Biochemist: The target is a transposase from Bacteria, and the sequence may be only one domain of it. The binder is an antibody Fv, with each chain numbered sequentially. How does the starting design sit?
Target sequence: MTEARQKLDIPFNSDTEIMEMVEQFEQCRWPYERWTHRAHLGVAATYLQRFPFDLALQRVRHHIQQYNQKCGDPNGYHETVTILFMCKARSYLQGQTPGTPLTAAVDSLTQECNKQWLLRYYTAERLWSSEAKHSWLEPDLQMLDF
Starting design: VH: QVQLQESGPGLVAPSQSLSITCTVSGFSLTSSIVNWVRQPPGKGLEWLGMIFILGIASYNSALKSRLSISKDNSKSQVFLKMNSLHTDDTARYYCARLTDEGFDYWGQGTTVTVSS VL: DIVLTQSPASLSASVGETVTITCRASGNIYEVLAWYQQKQGKSPQLLVYYASNLADGVPSRFSGSGSGTQYSLKINSLQPDDFGSYYCQHYNLYITFGGGTKLEIK

A model of the two together, with the target as the first chain:
């Protein structure tokens, strides 16, 4: 919950708006109150359309950490969760008809990629460990099915 | 110097399973994605699937129910398994490395013939 | 899934000619497109990535271009070693190959 700072989860109205957000985020100019779960998935989905997975992950990792240092929570980056969301986003985008607006994918991913979804694959103890935060840990409850 | 080399059974009977090993050198499986591609005689290239750096696999949707890809980072090996073979699965099978430059290195391929 | 439609399926040309091969995607692939050359009995070799960047060691007579759903490979001043098959490929979300173009000596 947002006790110290409120965040505004406002859906994006177009793919152009998502691209503008990504550009501002990369420049560390995107407002922190709009640096929501939806915005994170918007960045991930945009990179997954434009770069092979390895490069997309490297860009996500780099830019989230840079943004967090300058504008956000310096300790906010979580490697295992980031990789999980990117794998899910990639699978979801692969299942869409080519040319479907990215906004639709971002909206759906925002609803699905929640804490309850993460806990289908991981115990809370494993997921929130320091090791999972700093490196990829394999699921301990069920193998990834996406 | 980057190399990939496929090793497979050559001849396999219909309804059986195919297992092919890709052995890599000159790069680490912890730093690059490896893909499987096949080519039936006289035909084009068909992507089968890949294994990400982290060991998660992705597959051609038409073949997904029959395919399994895994790897052993310490042995520098990637494994392809295909179940329920048909004669149409006769092809040359390649592994290839994916980078931001596409499939920059390919193995020489191994021919698999599915015949009774 | 993305479908890549290559044209022509085959092409005859003489040494010294210039040829163009096209690749049309069924949806936007954001220039994440590669071109490969395959000579008879050999593995494919990367020529072009991200639609227009030449891979290391590829002669400058090869060039790629395009955006969105329309892409092409141009080969200027064909050499004897250029005859073979050519494939376009989207290598990101929808990894898939075009049907190929066989380039034969006239």

Structural biologist: I'll mark binder residues H: or L:, so anything without a prefix is the target's. The second heavy-chain loop, CDR-H2, lies over Phe53, Asp54, Ile83, Arg90, Trp136 and Leu144. The light chain covers Leu48 to Pro52 and reaches Leu93 and Gln94. The structures and the binding outcomes alike are a prediction model's reasonable guesses, not measurements.

Biochemist: Trial 1 pairs H:phenylalanine 52 to isoleucine with L:leucine 93 to glutamine. H:Phe52, in CDR-H2, packs against Phe53 and Arg90. L:Leu93, in CDR-L3, packs against Leu48, Gln49, Arg90 and Leu93, and its backbone hydrogen-bonds to Gln94. Are these edits something I'd regret ordering, binding-wise?

Structural biologist: Probably; predicted binding gets far worse. The model no longer settles on a placement for either new residue. Glutamine's polar side chain may suit the Leu48 and Leu93 surface poorly, but the two edits came together, so neither can be blamed alone.

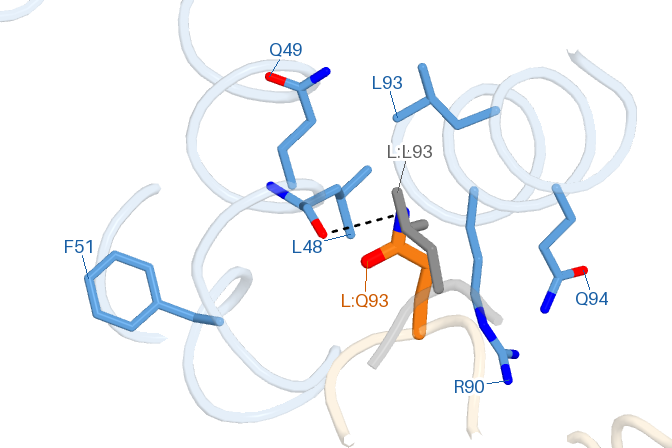
L:leucine 93 to glutamine near Leu48, Gln49, Arg90 and Leu93, with the old side chain gray, the new one orange and the target blue. Dashes in these pictures mark polar contacts in a single prediction; only those that persist from model to model count as bonds in the text.

Biochemist: Trial 2 goes back to the starting design. H:Ile56, in CDR-H2, packs on Leu144. If we introduced H:isoleucine 56 to methionine, should we expect the binder to improve?

Structural biologist: Yes, improvement is predicted, and this becomes the current lead. H:Met56 packs on Cys87 instead of Leu144. Elsewhere, H:Leu98 gains packing on Pro52, L:Asn92 packs on Phe51, and the L:Tyr50 side chain hydrogen-bonds to the backbone of Arg50. Methionine's longer, flexible side chain probably suits this greasy patch.

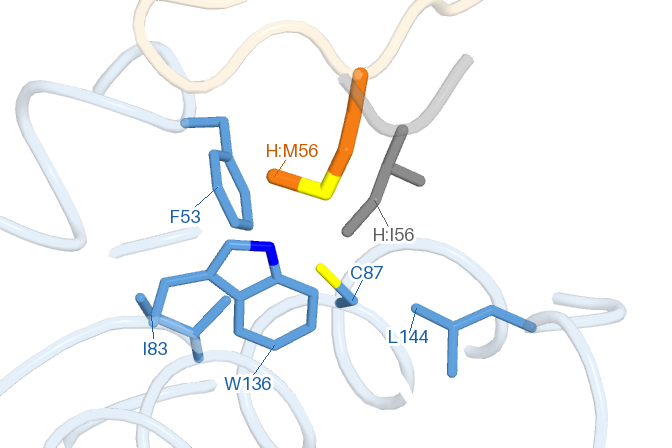
H:isoleucine 56 to methionine, with Cys87, Leu144, Ile83 and Trp136.

Biochemist: Trial 3 keeps H:Met56 and returns to H:Phe52, which packs on Phe53 and Arg90. Tighter or looser binding after H:phenylalanine 52 to leucine?

Structural biologist: Neither, really; the prediction is about level, so the current lead stays. H:Leu52 still packs on Phe53 but gives up Arg90, while L:Tyr94 picks up Pro98. Leucine is still hydrophobic, which may be enough to hold the Phe53 contact.

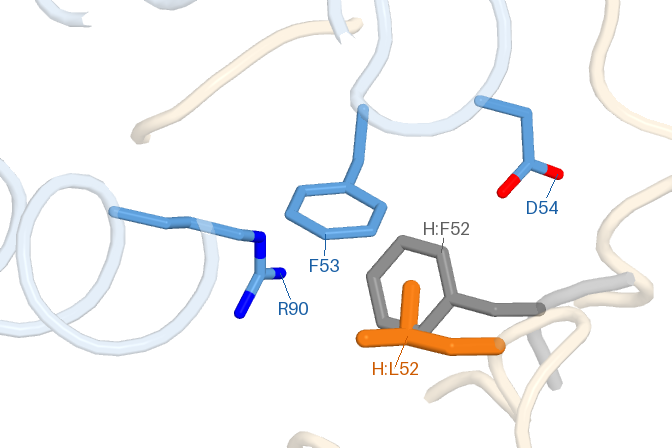
H:phenylalanine 52 to leucine, with Phe53, Asp54 and Arg90.

Biochemist: Trial 4 combines H:serine 58 to aspartate, L:tyrosine 30 to tryptophan and L:tyrosine 91 to arginine. H:Ser58, in CDR-H2, only grazes Arg90 and Gln94. L:Tyr30, in CDR-L1, packs on Gln49 and Arg50 and hydrogen-bonds to Gln49. L:Tyr91, in CDR-L3, packs on Pro52. Is the set something I'd regret ordering?

Structural biologist: Probably; binding is predicted to be far worse. None of the three new residues gets a dependable position. With no reliable contacts to read, the model doesn't show which edit does the damage.

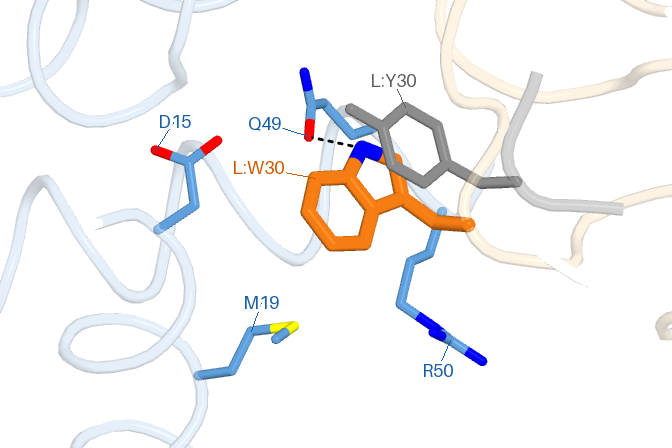
L:tyrosine 30 to tryptophan, with Asp15, Met19, Gln49 and Arg50.

Biochemist: Trial 5 tests H:phenylalanine 52 to arginine, against the same Phe53 and Arg90 contacts. Should we expect the binder to improve?

Structural biologist: No, expect a steep decline in predicted binding. The modelled interface loses its definition. A likely reason is charge: the edit sets a positive side chain where H:Phe52 was packing on the target's own positive Arg90.

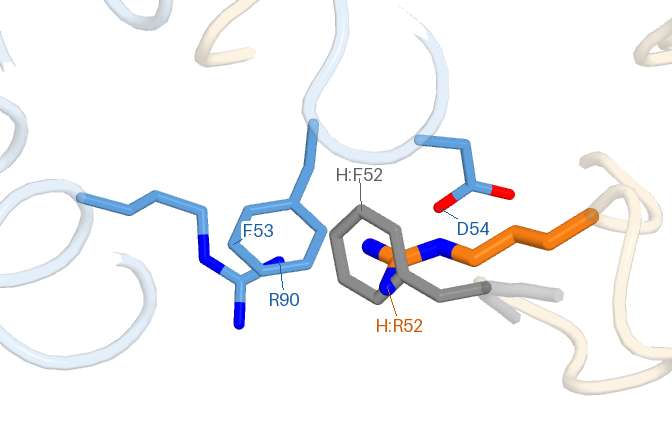
H:phenylalanine 52 to arginine, with Phe53, Asp54 and Arg90.

Biochemist: Trial 6 is H:serine 58 to asparagine, alone. The serine makes only slight contact with Arg90 and Gln94. Tighter or looser?

Structural biologist: Looser, and by a wide margin in the prediction. H:Asn58 has no trustworthy placement. Asparagine is bigger than serine and brings no charge to offer Arg90, but the contacts don't explain so large a drop.

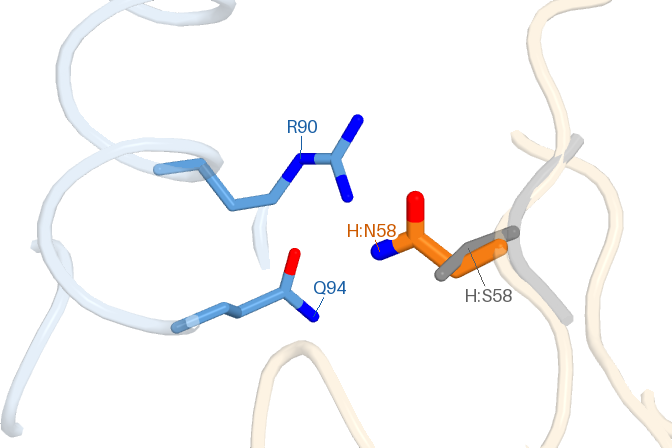
H:serine 58 to asparagine, laid onto the earlier design's pose, with Arg90 and Gln94.

Biochemist: Trial 7 pairs H:leucine 54 to isoleucine with H:serine 58 to aspartate. H:Leu54, in CDR-H2, packs on Ile83, and H:Ser58 still does little. Would I regret ordering these?

Structural biologist: No, predicted binding improves, and both edits join H:Met56 in the current lead. H:Ile54 packs on Ile83, Cys87 and Trp136. H:Asp58 forms a salt bridge with Arg90 and a hydrogen bond to Gln94. Opposite charges plausibly help, though the two edits share the credit. Some contacts made by H:Leu98, L:Tyr50 and L:Asn92 disappear, so the gain isn't free.

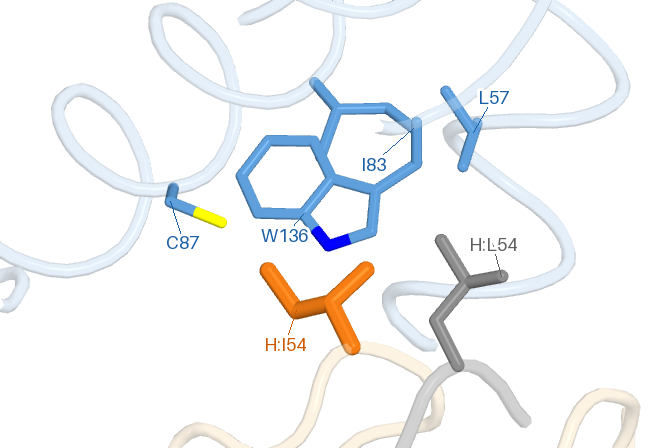
H:leucine 54 to isoleucine, with Leu57, Ile83, Cys87 and Trp136.

Biochemist: Trial 8 turns to CDR-L2, where L:Tyr50 lightly touches Arg50, Phe51, Pro52 and Leu55. If we introduced L:tyrosine 50 to phenylalanine, should we expect improvement?

Structural biologist: No, expect no meaningful change in predicted binding; the tyrosine stays. L:Phe50 packs on Pro52 and Leu55, and L:Val32 gains Pro52, but H:Ile33 lets go of Asp54. The lost hydroxyl was making no hydrogen bond in the current lead, which may be why removing it costs little.

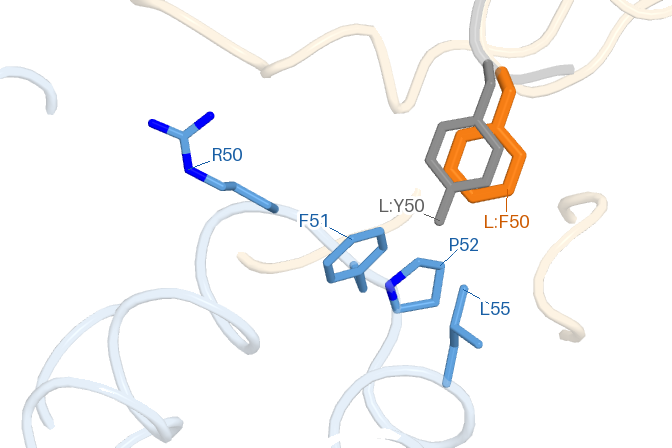
L:tyrosine 50 to phenylalanine, with Arg50, Phe51, Pro52 and Leu55.

Biochemist: Trial 9 has three edits: H:isoleucine 33 to glycine, L:tyrosine 91 to arginine and L:asparagine 92 to glycine. H:Ile33, in CDR-H1, packs on Asp54, and L:Tyr91 on Pro52. The L:Asn92 side chain, in CDR-L3, hydrogen-bonds to the backbone of Leu48, Gln49 and Phe51. Tighter or looser?

Structural biologist: Tighter, by prediction, and all three are carried forward. The antibody shifts on the target. L:Arg91 still packs on Pro52, while both glycines make only light contact. H:Met50 now packs on Pro52, H:Ile54 adds Phe53, and the H:Ile53 backbone hydrogen-bonds to Asp54. Shedding two side chains may allow that shift, but the trial can't apportion credit.

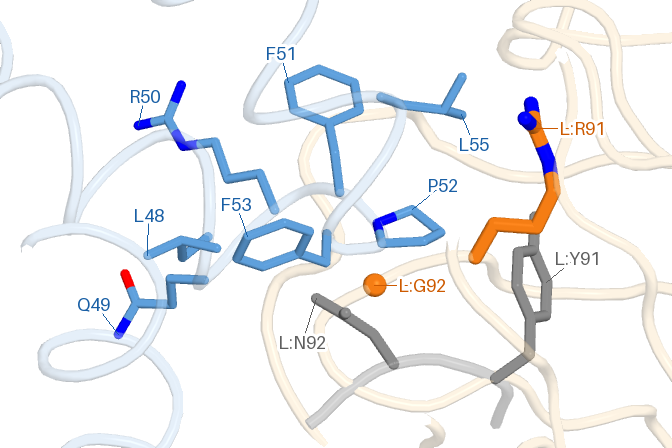
L:asparagine 92 to glycine and L:tyrosine 91 to arginine, with target residues Leu48 to Phe53 and Leu55.

Biochemist: Trial 10 combines H:glycine 33 to asparagine with H:aspartate 58 to glutamine. H:Gly33 barely meets Asp54; H:Asp58 holds its salt bridge with Arg90 and hydrogen bond to Gln94. Something I'd regret ordering?

Structural biologist: Probably; predicted binding is far worse, and neither new residue is placed reliably. Glutamine is neutral, so it can't replace the salt bridge. That may contribute, but H:Asn33 changed alongside it.

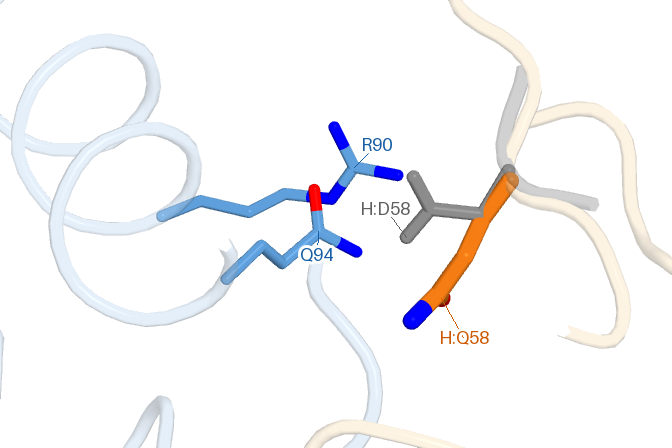
H:aspartate 58 to glutamine, with Arg90 and Gln94.

Biochemist: Trial 11 changes that position alone, H:aspartate 58 to phenylalanine. Should we expect the binder to improve?

Structural biologist: No, expect a large decline, on the model's reckoning. H:Phe58 does pack on Phe53 and Arg90, but the salt bridge and the Gln94 hydrogen bond are gone. H:Met50 also leaves Pro52, and the H:Ile53 backbone loses Asp54. Aromatic packing apparently doesn't make up for the lost charge pairing.

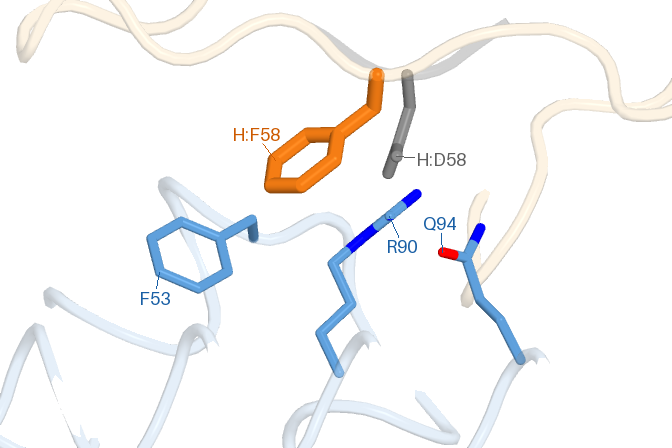
H:aspartate 58 to phenylalanine, with Phe53, Arg90 and Gln94.

Biochemist: Trial 12 returns to CDR-L3, where L:Leu93 now packs on the target's Leu93 and Gln94. Tighter or looser after L:leucine 93 to methionine?

Structural biologist: Tighter, the model predicts, and methionine enters the current lead. It packs on the same two residues. Elsewhere, the H:Gly33 backbone hydrogen-bonds to Asp54, and L:Tyr94 trades packing on Gln94 for a hydrogen bond to it. Methionine's flexibility may help, but its own contacts don't account for the gain.

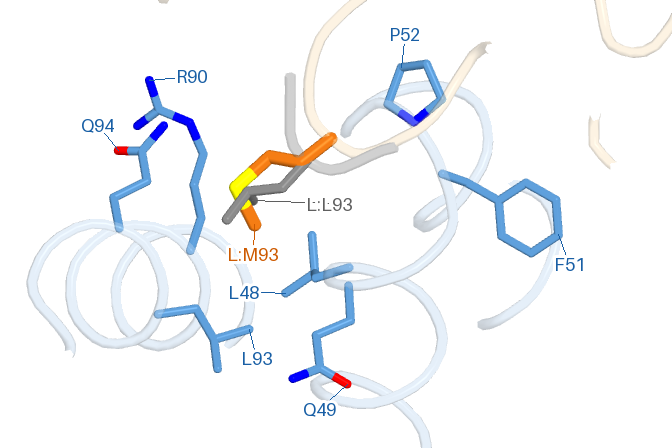
L:leucine 93 to methionine, with Leu48, Arg90, Leu93 and Gln94 among the target residues.

Biochemist: Trial 13 pairs H:isoleucine 54 to leucine with L:methionine 93 to tyrosine. H:Ile54 packs on Phe53, Ile83 and Trp136; L:Met93 on Leu93 and Gln94. Would I regret these?

Structural biologist: Probably; binding is predicted to be far worse. H:Leu54 loses Ile83. L:Tyr93 packs on Leu48 and Gln94 and hydrogen-bonds to Gln94, but loses Leu93. H:Phe52 also drops Arg90. Tyrosine's rigid bulk may disturb the fit, though the leucine could equally be at fault.

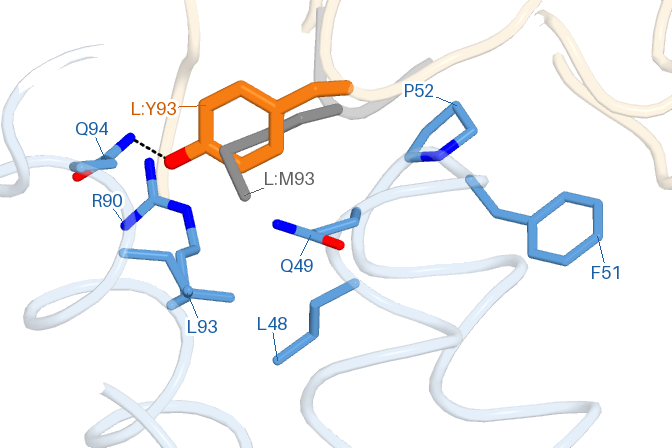
L:methionine 93 to tyrosine, with Leu48, Arg90, Leu93 and Gln94 among the target residues.

Biochemist: Trial 14 joins H:methionine 50 to tryptophan, H:methionine 56 to glutamate and L:glycine 92 to isoleucine. H:Met50, in CDR-H2, packs on Pro52 and H:Met56 on Cys87, while L:Gly92 skims Arg50, Phe51 and Pro52. Should we expect improvement?

Structural biologist: No, expect a severe predicted decline, with no clear position for any of the three. Glutamate's charge looks ill-suited to a spot where methionine was packing, but two bulkier residues arrive with it, so the cause stays open.

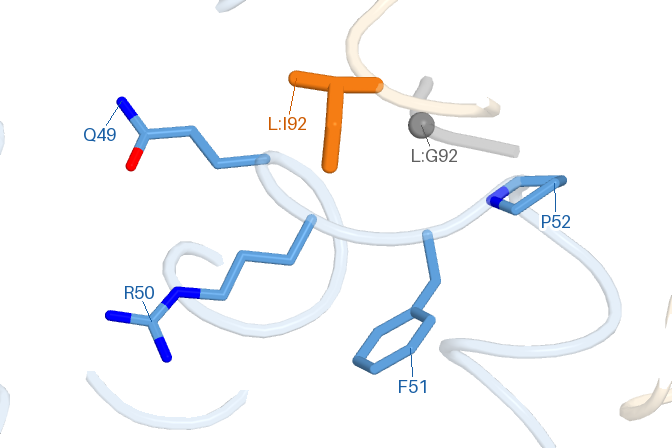
L:glycine 92 to isoleucine, laid onto the earlier design's pose, with Gln49, Arg50, Phe51 and Pro52.

Biochemist: Trial 15 stays in CDR-H2: H:phenylalanine 52 to isoleucine, H:isoleucine 53 to glutamine and H:alanine 57 to valine. H:Phe52 packs on Phe53 and Arg90. H:Ile53 packs on Asp54 and hydrogen-bonds to it through its backbone, as H:Ala57 does to Arg90. Tighter or looser?

Structural biologist: Looser, in the model's estimate, though not drastically. H:Gln53 and H:Val57 keep their predecessors' contacts. H:Ile52 holds Phe53 and adds Asp54 but loses Arg90. That loss may matter, yet leucine lost Arg90 too in trial 3 with little effect, so the contacts leave the result partly unexplained.

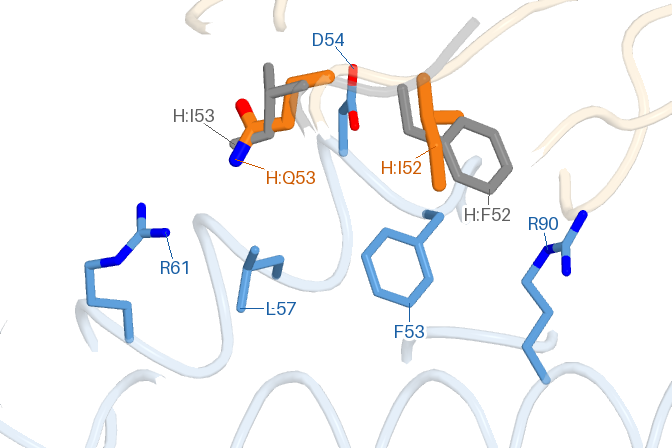
H:isoleucine 53 to glutamine and H:phenylalanine 52 to isoleucine, with Phe53, Asp54 and Arg90 among the target residues.

Biochemist: Trial 16 is a single edit, L:glycine 92 to phenylalanine, where the glycine lightly touches Arg50, Phe51 and Pro52. Something I'd regret ordering?

Structural biologist: Probably; predicted binding falls sharply, and the phenylalanine finds no dependable place. The likely reason is size: glycine sits close to the target there, leaving little room for a large ring.

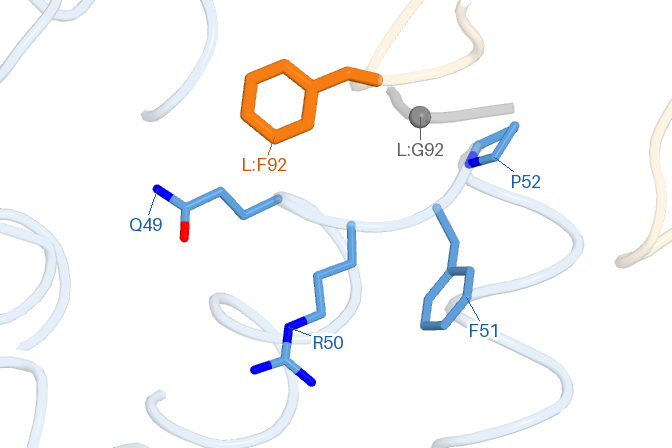
L:glycine 92 to phenylalanine, with Gln49, Arg50, Phe51 and Pro52.

Biochemist: Trial 17 groups L:tyrosine 30 to lysine, L:glycine 92 to proline and L:isoleucine 95 to threonine. L:Tyr30 packs on Arg50, L:Gly92 skims the same stretch, and L:Ile95, in CDR-L3, just reaches Pro52. Should we expect improvement?

Structural biologist: No, expect a large drop in predicted binding. L:Lys30 merely brushes Met19, L:Pro92 packs on Arg50, and L:Thr95 has no lasting contact. L:Val32 loses Phe51 and L:Arg91 loses Pro52. Swapping an aromatic ring for a positive charge near Arg50 may hurt, but the three edits can't be separated.

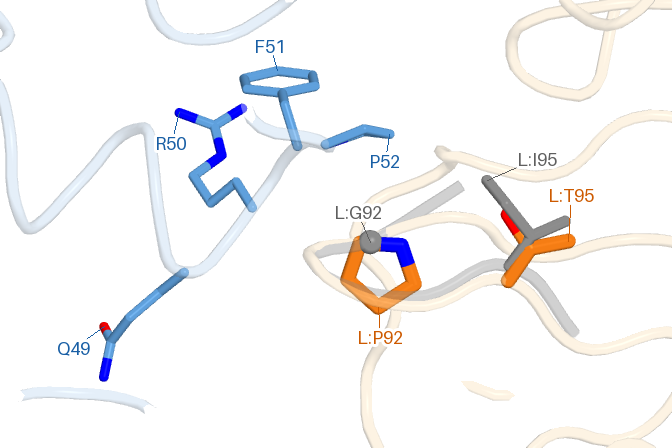
L:glycine 92 to proline and L:isoleucine 95 to threonine, with Gln49, Arg50, Phe51 and Pro52.

Biochemist: So which design finishes on top?

Structural biologist: The lead from trial 12, predicted to bind far better than the start. It carries H:Gly33, H:Ile54, H:Met56, H:Asp58, L:Arg91, L:Gly92 and L:Met93.
Final design: VH: QVQLQESGPGLVAPSQSLSITCTVSGFSLTSSGVNWVRQPPGKGLEWLGMIFIIGMADYNSALKSRLSISKDNSKSQVFLKMNSLHTDDTARYYCARLTDEGFDYWGQGTTVTVSS VL: DIVLTQSPASLSASVGETVTITCRASGNIYEVLAWYQQKQGKSPQLLVYYASNLADGVPSRFSGSGSGTQYSLKINSLQPDDFGSYYCQHRGMYITFGGGTKLEIK

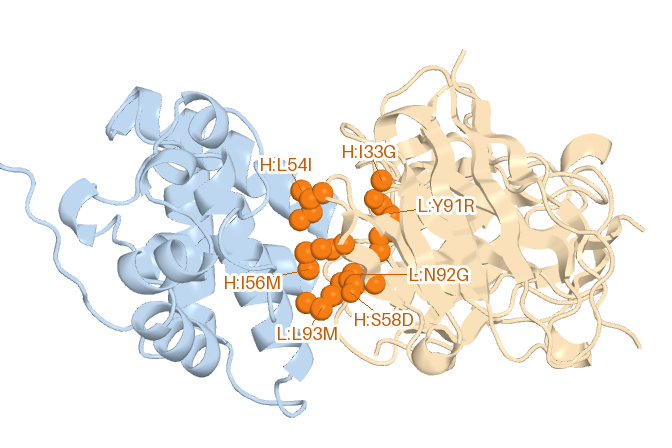
The whole final complex, target pale blue and binder pale orange, with side chains that differ from the start as orange spheres.

Biochemist: What does this target want from a binder?

Structural biologist: The predictions favor a negative charge at H:58 facing Arg90: asparagine and phenylalanine each fare far worse there on their own. Aspartate isn't sufficient, though, since it also appears in the failed trial 4. Around it, CDR-H2 should stay hydrophobic. Methionine at H:56 helps by itself, and isoleucine at H:54 looks good over Ile83 and Trp136, though it was only tested in company. At H:52, phenylalanine or leucine serves against Phe53, while arginine beside Arg90 is one to avoid.

Biochemist: And the light chain?

Structural biologist: Methionine at L:93 is favored over leucine, with glutamine and tyrosine both appearing in failed combinations. Glycine at L:92 suits the close approach to Arg50, Phe51 and Pro52; phenylalanine fails there alone, and isoleucine and proline fail in company. Keep tyrosine at L:30 beside Arg50, more tentatively, because its replacements were never tested alone. L:50 accepts tyrosine or phenylalanine. Glycine at H:33 and arginine at L:91 belong to the best design, but their separate contributions remain unknown.